The target is a DUF2141 domain-containing protein from Echinicola. Its site is a patch of largely hydrophobic strand residues bordered by loops, which offer charged side chains and exposed backbone groups.

Target sequence: MTITLLSLILLHLALPLPEEYAGTEIIIDNIDLSLGGNIKIQVFNELAVTSDRMVPILEKTIAANGDKSPITLAQLSTGKYMIAIMHDCNGNGKMDYSFFGVPKEGYAFSGQFSCGLKSAGPKFHMIKLNEGLQQVRMHLCY

The starting design is a helical minibinder of 66 residues: MTEKEIIDKVERGSIQQILDELDAIEDKEEKKYFARVAFRYIRDNAEKYPNEWQFLMIELSEVQYQ

Predicted starting complex, target first:
């Protein structure tokens, strides 16, 4: 039986079928460093944004310190996700609001999101994370 | 507090007013009920609300499942 180089490659990859995975780096623009504190990143899968239990599958906190290096997320299955970012200026882990209910701290969502515009809800912030490495650029609104 | 009373508060309140109402509830099961009703109303009426209300939904979800 003659084994070709292609057959050896296919045999090496055949057991078991690998799950498809996304490697994701986040690049955050427009961080107001004068405010100090932390940047909290939360990632929600499709089940989370369509259910009564909107719980993130990943959370990551970094210092708001001027380091513009891409932020590496833990490996995710390929699929649809919403990424929510907040600038937690006082380190309490929660969004602070003015007396009139306007966020006092910077924030961003993935997908359909612009500063000062309304959205139709979490499902419009879903983005597809594909197999391999990708960068997601997000712009904080203050 | 009834479902209608909670919905009236969510329809008329700011995010901070809703959080203040929630925080004022001492009974854990009443607090969870408030959070569940508020969460579902906001989710089902998402087009009425600005983006930042999604952070309120996240917090309400945390309360429901403490």
């Amino acid at each position: 039986m003659t084994i070709t180089l292609l057959s050896l490659i296919l045999l090496h990859l055949a057991l078991p079928l690998p799950e498809e995975y996304a490697g994701t780096e986040i690049i955050i623009d427009n961080i107001d460093l004068s405010l100090g504190g932390n940047i909290k990143i939360q990632v929600f899968n499709e089940l989370a944004v369509t259910s009564d239990r909107m719980v993130p599958i990943l959370e990551k906190t970094i210092a708001a310190n001027g380091d513009k290096s891409p932020i590496t997320l833990a490996q995710l299955s390929t699929g649809k996700y919403m990424i929510a970012i907040m600038h937690d200026c006082n380190g309490n882990g929660k969004m602070d609001y003015s007396f009139f209910g306007v966020p006092k701290e910077g924030y961003a969502f993935s997908g359909q999101f612009s500063c000062g515009l309304k959205s139709a809800g979490p499902k419009f912030h879903m983005i597809k994370l594909n197999e391999g490495l990708q960068q997601v650029r997000m712009h904080l609104c203050y | 507090m009834t479902e209608k009373e909670i919905i009236d508060k969510v329809e008329r309140g700011s995010i901070q007013q809703i959080l203040d109402e929630l925080d004022a509830i001492e009974d854990k099961e009443e607090k969870k009920y408030f959070a569940r009703v508020a969460f579902r109303y906001i989710r089902d009426n998402a087009e009425k609300y600005p983006n930042e209300w999604q952070f309120l939904m996240i917090e309400l979800s945390e309360v429901q499942y403490q």

All structures and outcomes here are computed, and none has been measured.

The first step is Q54L, in the binder's fourth helix. Gln54 lies against target Phe109 and Pro122 and hydrogen bonds to Ser119 and His125. Predicted binding becomes much stronger, and this design is now the running best. Leu54 touches target Met82, Phe109, Ala120, Pro122 and His125, while binder Ala46 and Tyr49 gain backbone hydrogen bonds to target Ala120. A nonpolar side chain probably suits this pocket better and may let the neighboring backbones pair.

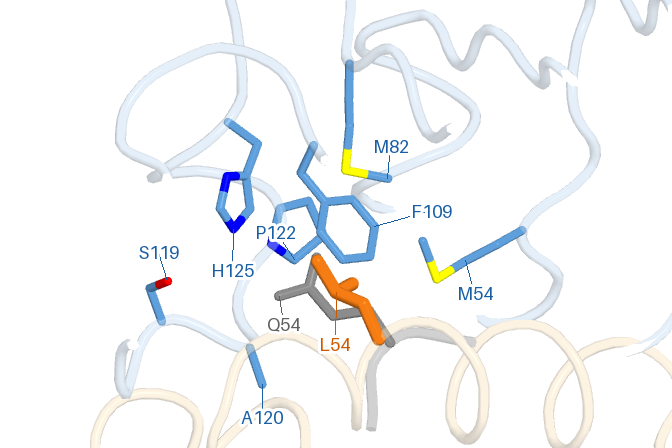
Q54L among target Met82, Phe109, Pro122 and His125, with the old side chain gray, the new one orange and target residues blue. Each close-up shows one of several predicted models, with close polar atoms joined by dashes; the text goes by what most predictions agree on, which may be fewer bonds.

The next step is E47D/F55E. Binder Glu47 only grazes target Lys118 and Phe124, whereas Phe55 rests among target Met86, Met95, Tyr107 and Phe109. Predicted affinity is far lower, and the pair is discarded. The binder shifts, bringing Asp47 against target Ala120 and leaving Glu55 with little contact. Putting a charge in place of a ring on a hydrophobic surface is the likely cause, although neither replacement is tested alone.

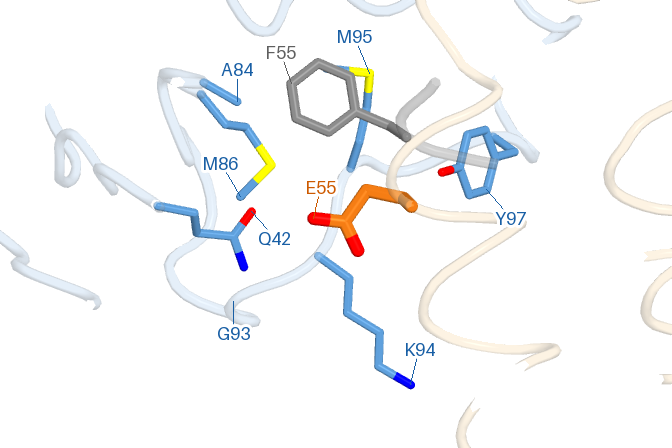
F55E beside target Gln42, Met86 and Met95.

In I15P/E47D, the same replacement of Glu47 accompanies one in the second helix, where Ile15 touches target Tyr97. The result is superior by the score, and both replacements are carried forward. Pro15 reaches target Gly101 as well as Tyr97, Asp47 skims target Lys118 and Ser119, and binder Asn51 gains a hydrogen bond to the backbone of target Gly116. Credit cannot be divided, but the presence of Asp47 here adds to the suspicion against Glu55.

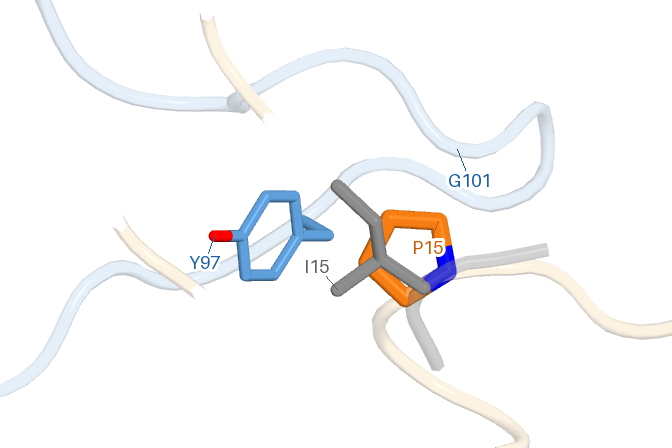
I15P with target Tyr97 and Gly101.

L19Y/Y65W enlarges two binder side chains: Leu19, which meets target Tyr97, and Tyr65, which lies along target Asp52 and Arg53. Predicted binding is weaker, so the running best stands. Both new residues keep those partners, and Trp65 adds a hydrogen bond to the Asp52 backbone. Elsewhere, binder Tyr49 and Asn51 lose bonds to target Ser119 and Ser114, respectively. Extra bulk at either position may disturb the fit against that loop.

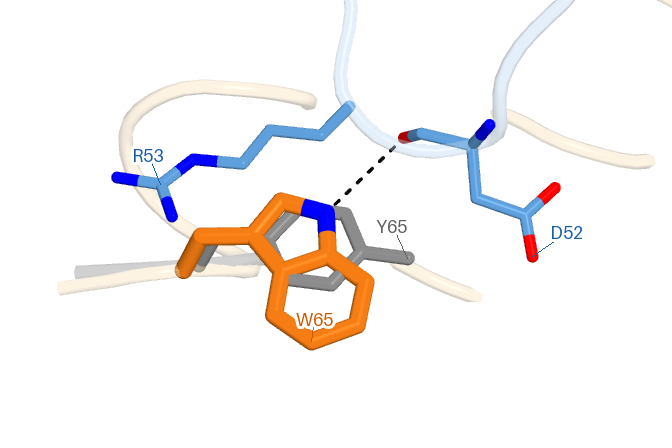
Y65W alongside target Asp52 and Arg53.

A46L alters the third helix, where Ala46 nestles against target Ala120 and pairs with its backbone. This design is inferior by the score and is set aside. Leu46 touches target Gly121 instead, and both binder residues 46 and 49 lose their backbone bonds to Ala120. A small side chain seems to permit the close approach that pairing requires.

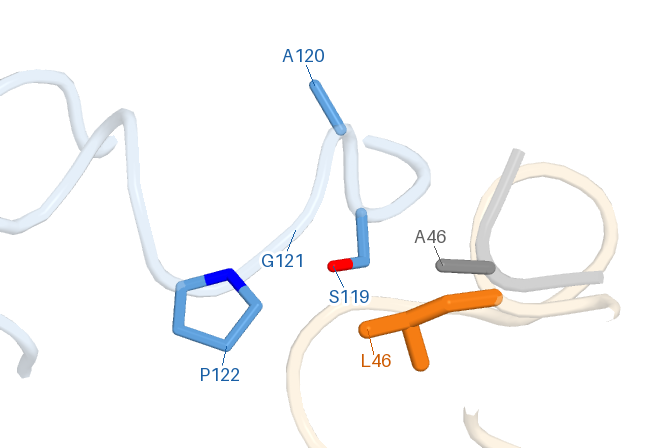
A46L near target Ser119, Ala120, Gly121 and Pro122.

Next comes R40K/N51R. Binder Arg40 forms a salt bridge with target Asp52, and Asn51 hydrogen bonds to target Tyr107 and the backbone of Ser114, Gly116 and Leu117. Predicted binding is much weaker, and neither replacement is kept. Lys40 scarcely reaches Asp52. Arg51 makes hydrogen bonds of its own, but binder Ala46 parts from target Ala120. The lost salt bridge, a crowded loop or both could be responsible.

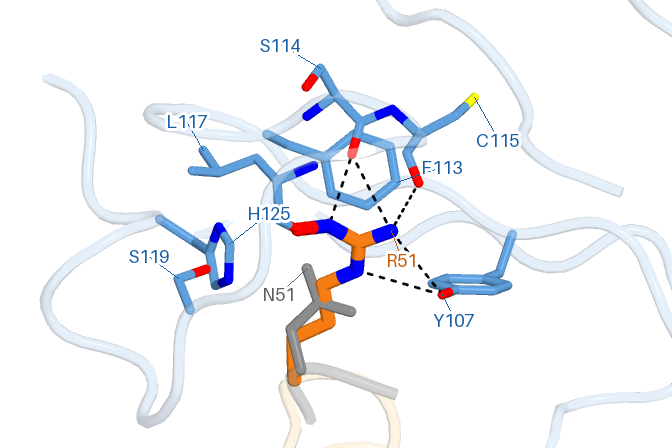
N51R among target Tyr107, Phe113, Ser114, Cys115 and Leu117.

P50L/Y65F replaces the binder's loop residue Pro50, which touches target Gly116, and removes the hydroxyl from Tyr65, beside target Asp52 and Arg53. The pair gives far lower predicted affinity and is dropped. Phe65 retains the same neighbors, while Leu50 moves to target Lys118 and the backbone bonds to target Ala120 disappear. Proline may hold the binder loop in a suitable shape, though this step alone cannot separate the two effects.

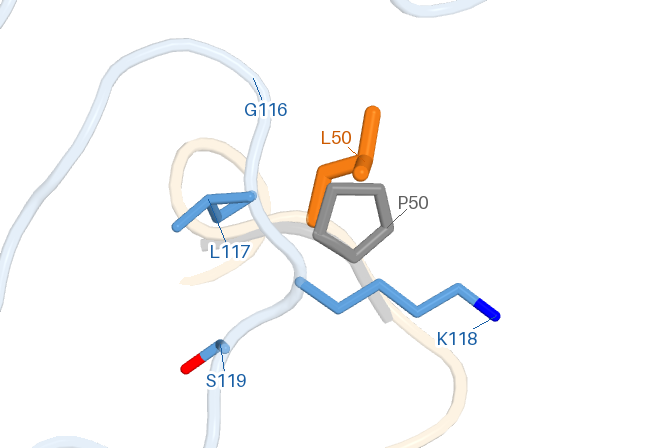
P50L next to target Gly116, Leu117, Lys118 and Ser119.

E52M changes a fourth-helix glutamate that leans on target Pro103 and Tyr107 and hydrogen bonds to the latter. Predicted affinity is higher, and Met52 joins the running best. It keeps both neighbors without the hydrogen bond, while binder Asp47 gains a bond to target Ser119. Methionine plausibly covers the two rings without the cost of stripping water from a charged group.

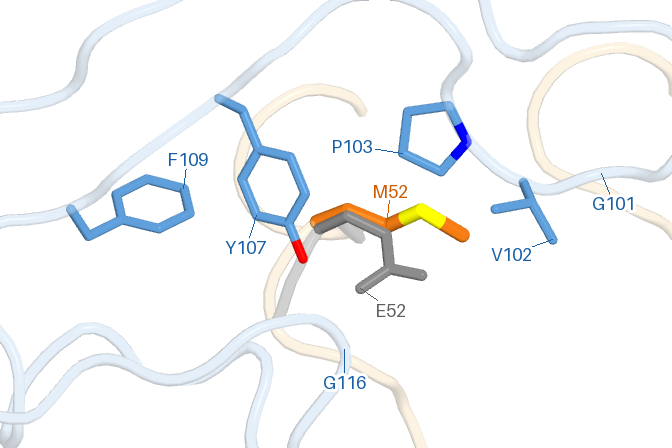
E52M with target Pro103 and Tyr107.

Y65F is now made alone, at the binder ring that flanks target Asp52 and Arg53. Predicted binding is essentially unchanged, and Tyr65 stays. Phenylalanine makes the same contacts, so the hydroxyl appears dispensable. This points to P50L as the harmful half of the earlier pair, although that pair was tested without Met52.

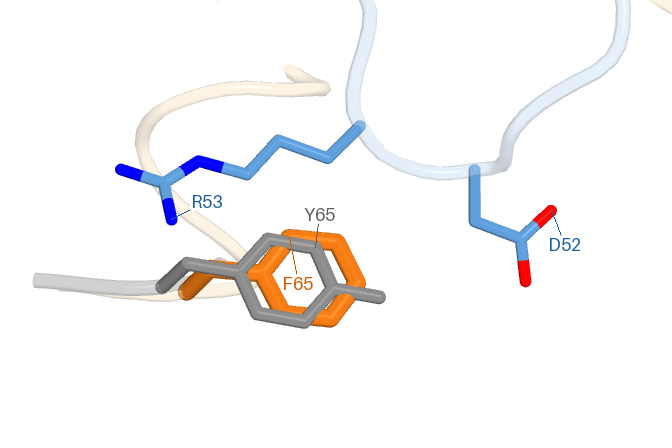
Y65F alongside target Asp52 and Arg53.

The following step, L19P, replaces the second-helix leucine that contacts target Tyr97. It yields weaker predicted binding and is not retained. Pro19 still touches Tyr97, but binder Met52 leaves target Pro103, and binder Glu59 loses a salt bridge to target Lys94. Proline lacks the amide hydrogen used in helical bonding, so it may distort the helix here and shift other contacts.

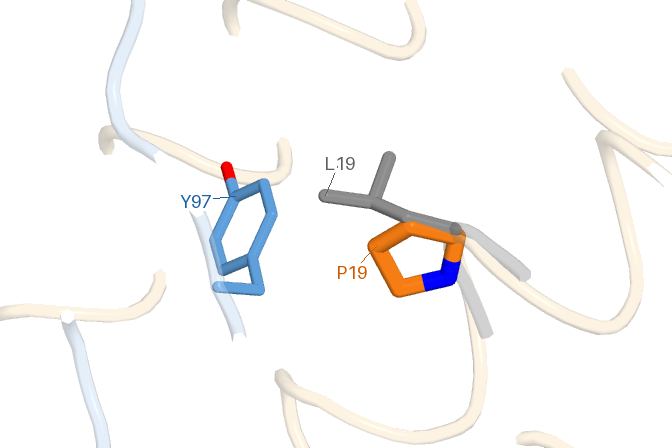
L19P beside target Tyr97.

D23R/Y49R introduces two arginines. Binder Asp23 has no steady target partner, and Tyr49 pairs through its backbone with target Ala120. By the score the design is greatly inferior, leaving the running best as it is. Arg49 bonds to the backbone of target Ser119 and Ala120, binder Asp47 loses its bond to Ser119, and Arg23 comes close to target Lys94. Repulsion from that lysine could contribute, as could removal of the tyrosine ring.

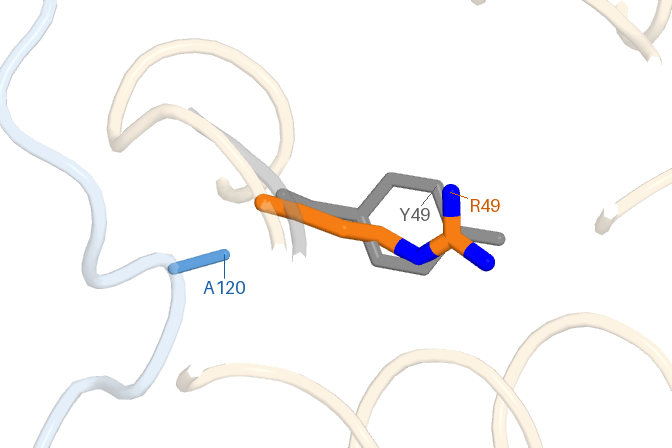
Y49R near target Ala120.

N51V exchanges an amide for a branched hydrocarbon. In the running best, Asn51 touches target Phe113 and hydrogen bonds to Tyr107 and the backbone of Ser114 and Leu117. Predicted affinity is much lower, and asparagine remains. Val51 contacts target Tyr107, Phe109, Phe113 and Leu117 and preserves the backbone pairing with Leu117, but its side chain cannot hydrogen bond. Together with the earlier Arg51 design, this suggests a need for both polarity and compact size.

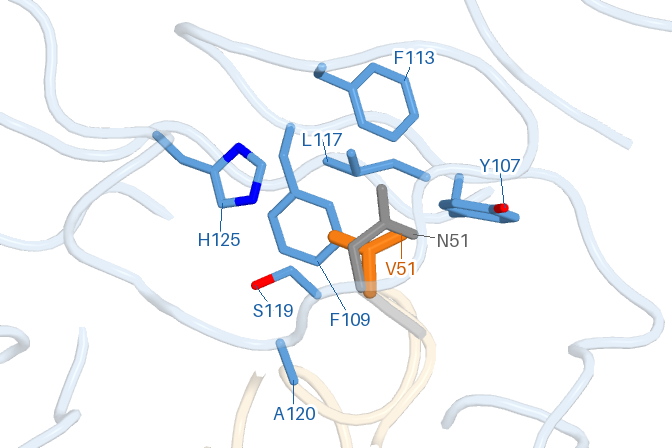
N51V among target Tyr107, Phe109, Phe113 and Leu117.

D23R/A46L combines replacements at binder Asp23, which lacks a regular contact, and Ala46, which bonds to target Ser119 and Ala120. Predicted binding is weaker, and the combination is rejected. Arg23 only brushes target Lys94, and Leu46 hardly engages the target loop, while binder Tyr49 loses its bond to Ala120. The resemblance to the earlier A46L design suggests that leucine could account for the loss.

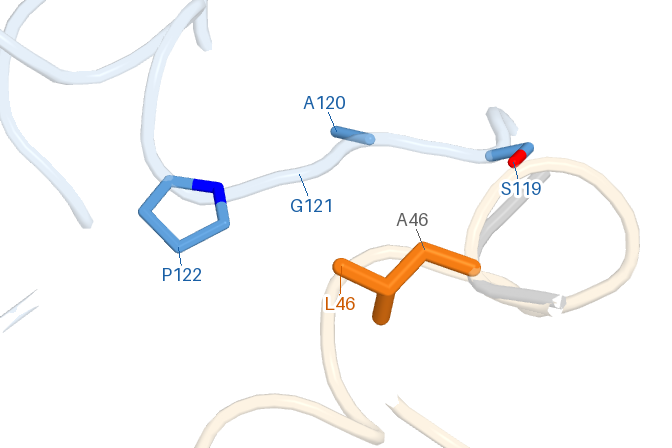
A46L, made together with D23R, near target Ser119, Ala120, Gly121 and Pro122.

In L19P/D23R, the replacement of Asp23 is joined to that of binder Leu19, the neighbor of target Tyr97. Far lower predicted affinity rules this pair out. Pro19 keeps its contact, and Arg23 gains a salt bridge to target Asp96 and a bond to the Met95 backbone, but also presses against positively charged Lys94. Binder Glu59 loses its bridge to that lysine. Helix distortion and charge repulsion may together outweigh the new bonds.

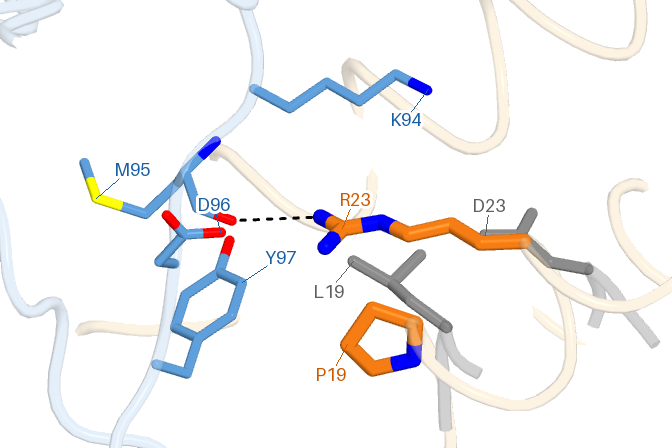
L19P/D23R with target Lys94, Met95, Asp96 and Tyr97.

A46L is then made singly on the design containing Met52, where Ala46 bonds to target Ser119 and Ala120. The variant is inferior by the score, so alanine is kept. Leu46 rests on target Ser119 and Gly121, and the backbone pairing with Ala120 is lost again. All the Leu46 designs thus support the inference that space here is tight.

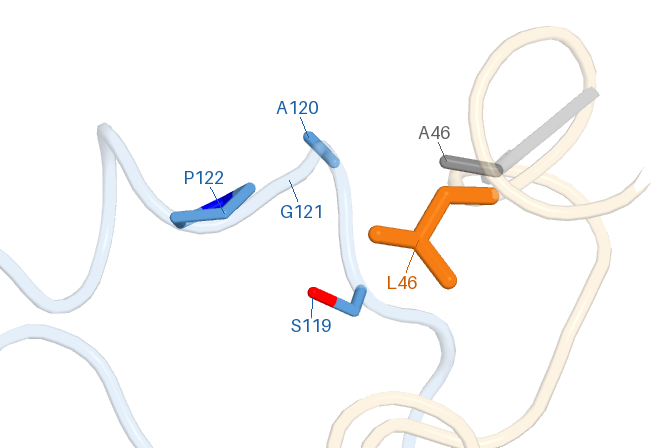
A46L beside target Ser119, Ala120, Gly121 and Pro122.

Y49R on its own changes the binder loop residue whose backbone pairs with target Ala120. Predicted binding is far weaker, and the replacement is discarded. Arg49 makes only glancing contact with target Lys118 and Ser119, and binder Ala46 also separates from Ala120. Y49R is therefore harmful even without D23R. Tyrosine may support the loop's shape, but the contacts do not fully explain its role, since the earlier Arg49 design kept its backbone pairing and also fared poorly.

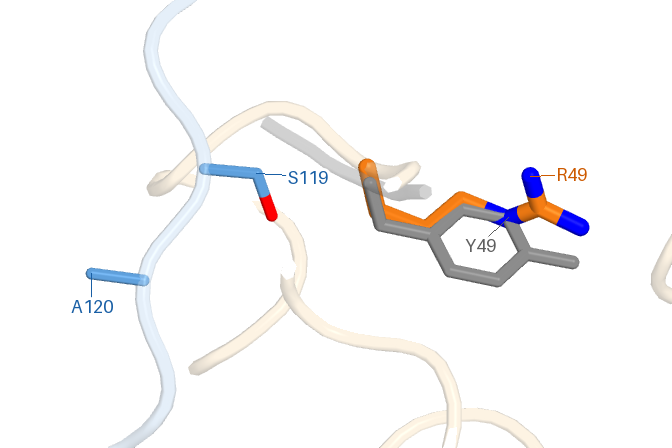
Y49R with target Ser119 and Ala120.

E62Q removes the charge from Glu62, a fourth-helix residue with no persistent target contact. Predicted affinity stays about level, and the running best is retained. Gln62 gains a hydrogen bond to the backbone of target Met54, which perhaps does little more than replace a bond to water.

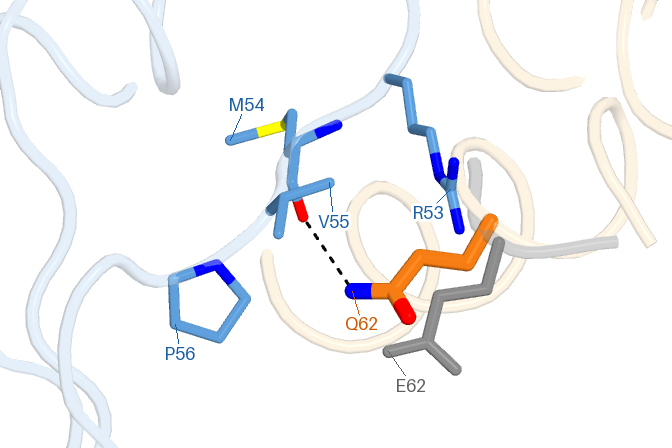
E62Q near target Arg53, Met54, Val55 and Pro56.

The best design overall carries I15P/E47D/E52M/Q54L. Its interface is modelled with confidence, and its predicted binding is much stronger than that of the starting design.

Final sequence: MTEKEIIDKVERGSPQQILDELDAIEDKEEKKYFARVAFRYIRDNADKYPNMWLFLMIELSEVQYQ

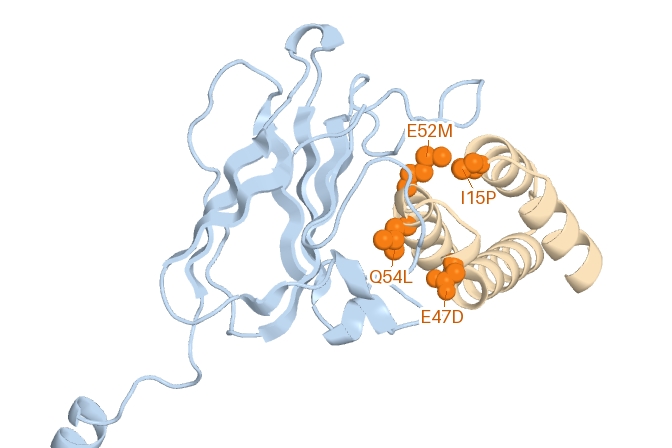
The final complex, with the target pale blue, the binder pale orange and the side chains that differ from the start as orange spheres.

For this target, the predictions favor a hydrophobic face on the binder's fourth helix. Leu54 fits against target Met82, Phe109 and Pro122, and Met52 covers target Pro103 and Tyr107, each supported by a single replacement. Beside them, binder Phe55 occupies the patch around target Met86 and Met95, and binder Ile58, which is never varied, meets target Phe44 and Met54. Around this core, binder Pro15 and Leu19 contact target Tyr97, and binder Arg40 and Arg43 form salt bridges with target Asp52. Either tyrosine or phenylalanine serves at binder position 65.

The predictions also favor a close polar fit to the target loop from Ser114 to Ala120. On the binder, this means a small Ala46, a compact hydrogen-bonding Asn51, and retention of Tyr49 and probably Pro50. They argue against leucine at 46, arginine at 49, valine at 51 and proline at 19, and, less directly, against a negative charge at 55. Added contacts seem to be worth little when they come at the expense of the fit to this loop.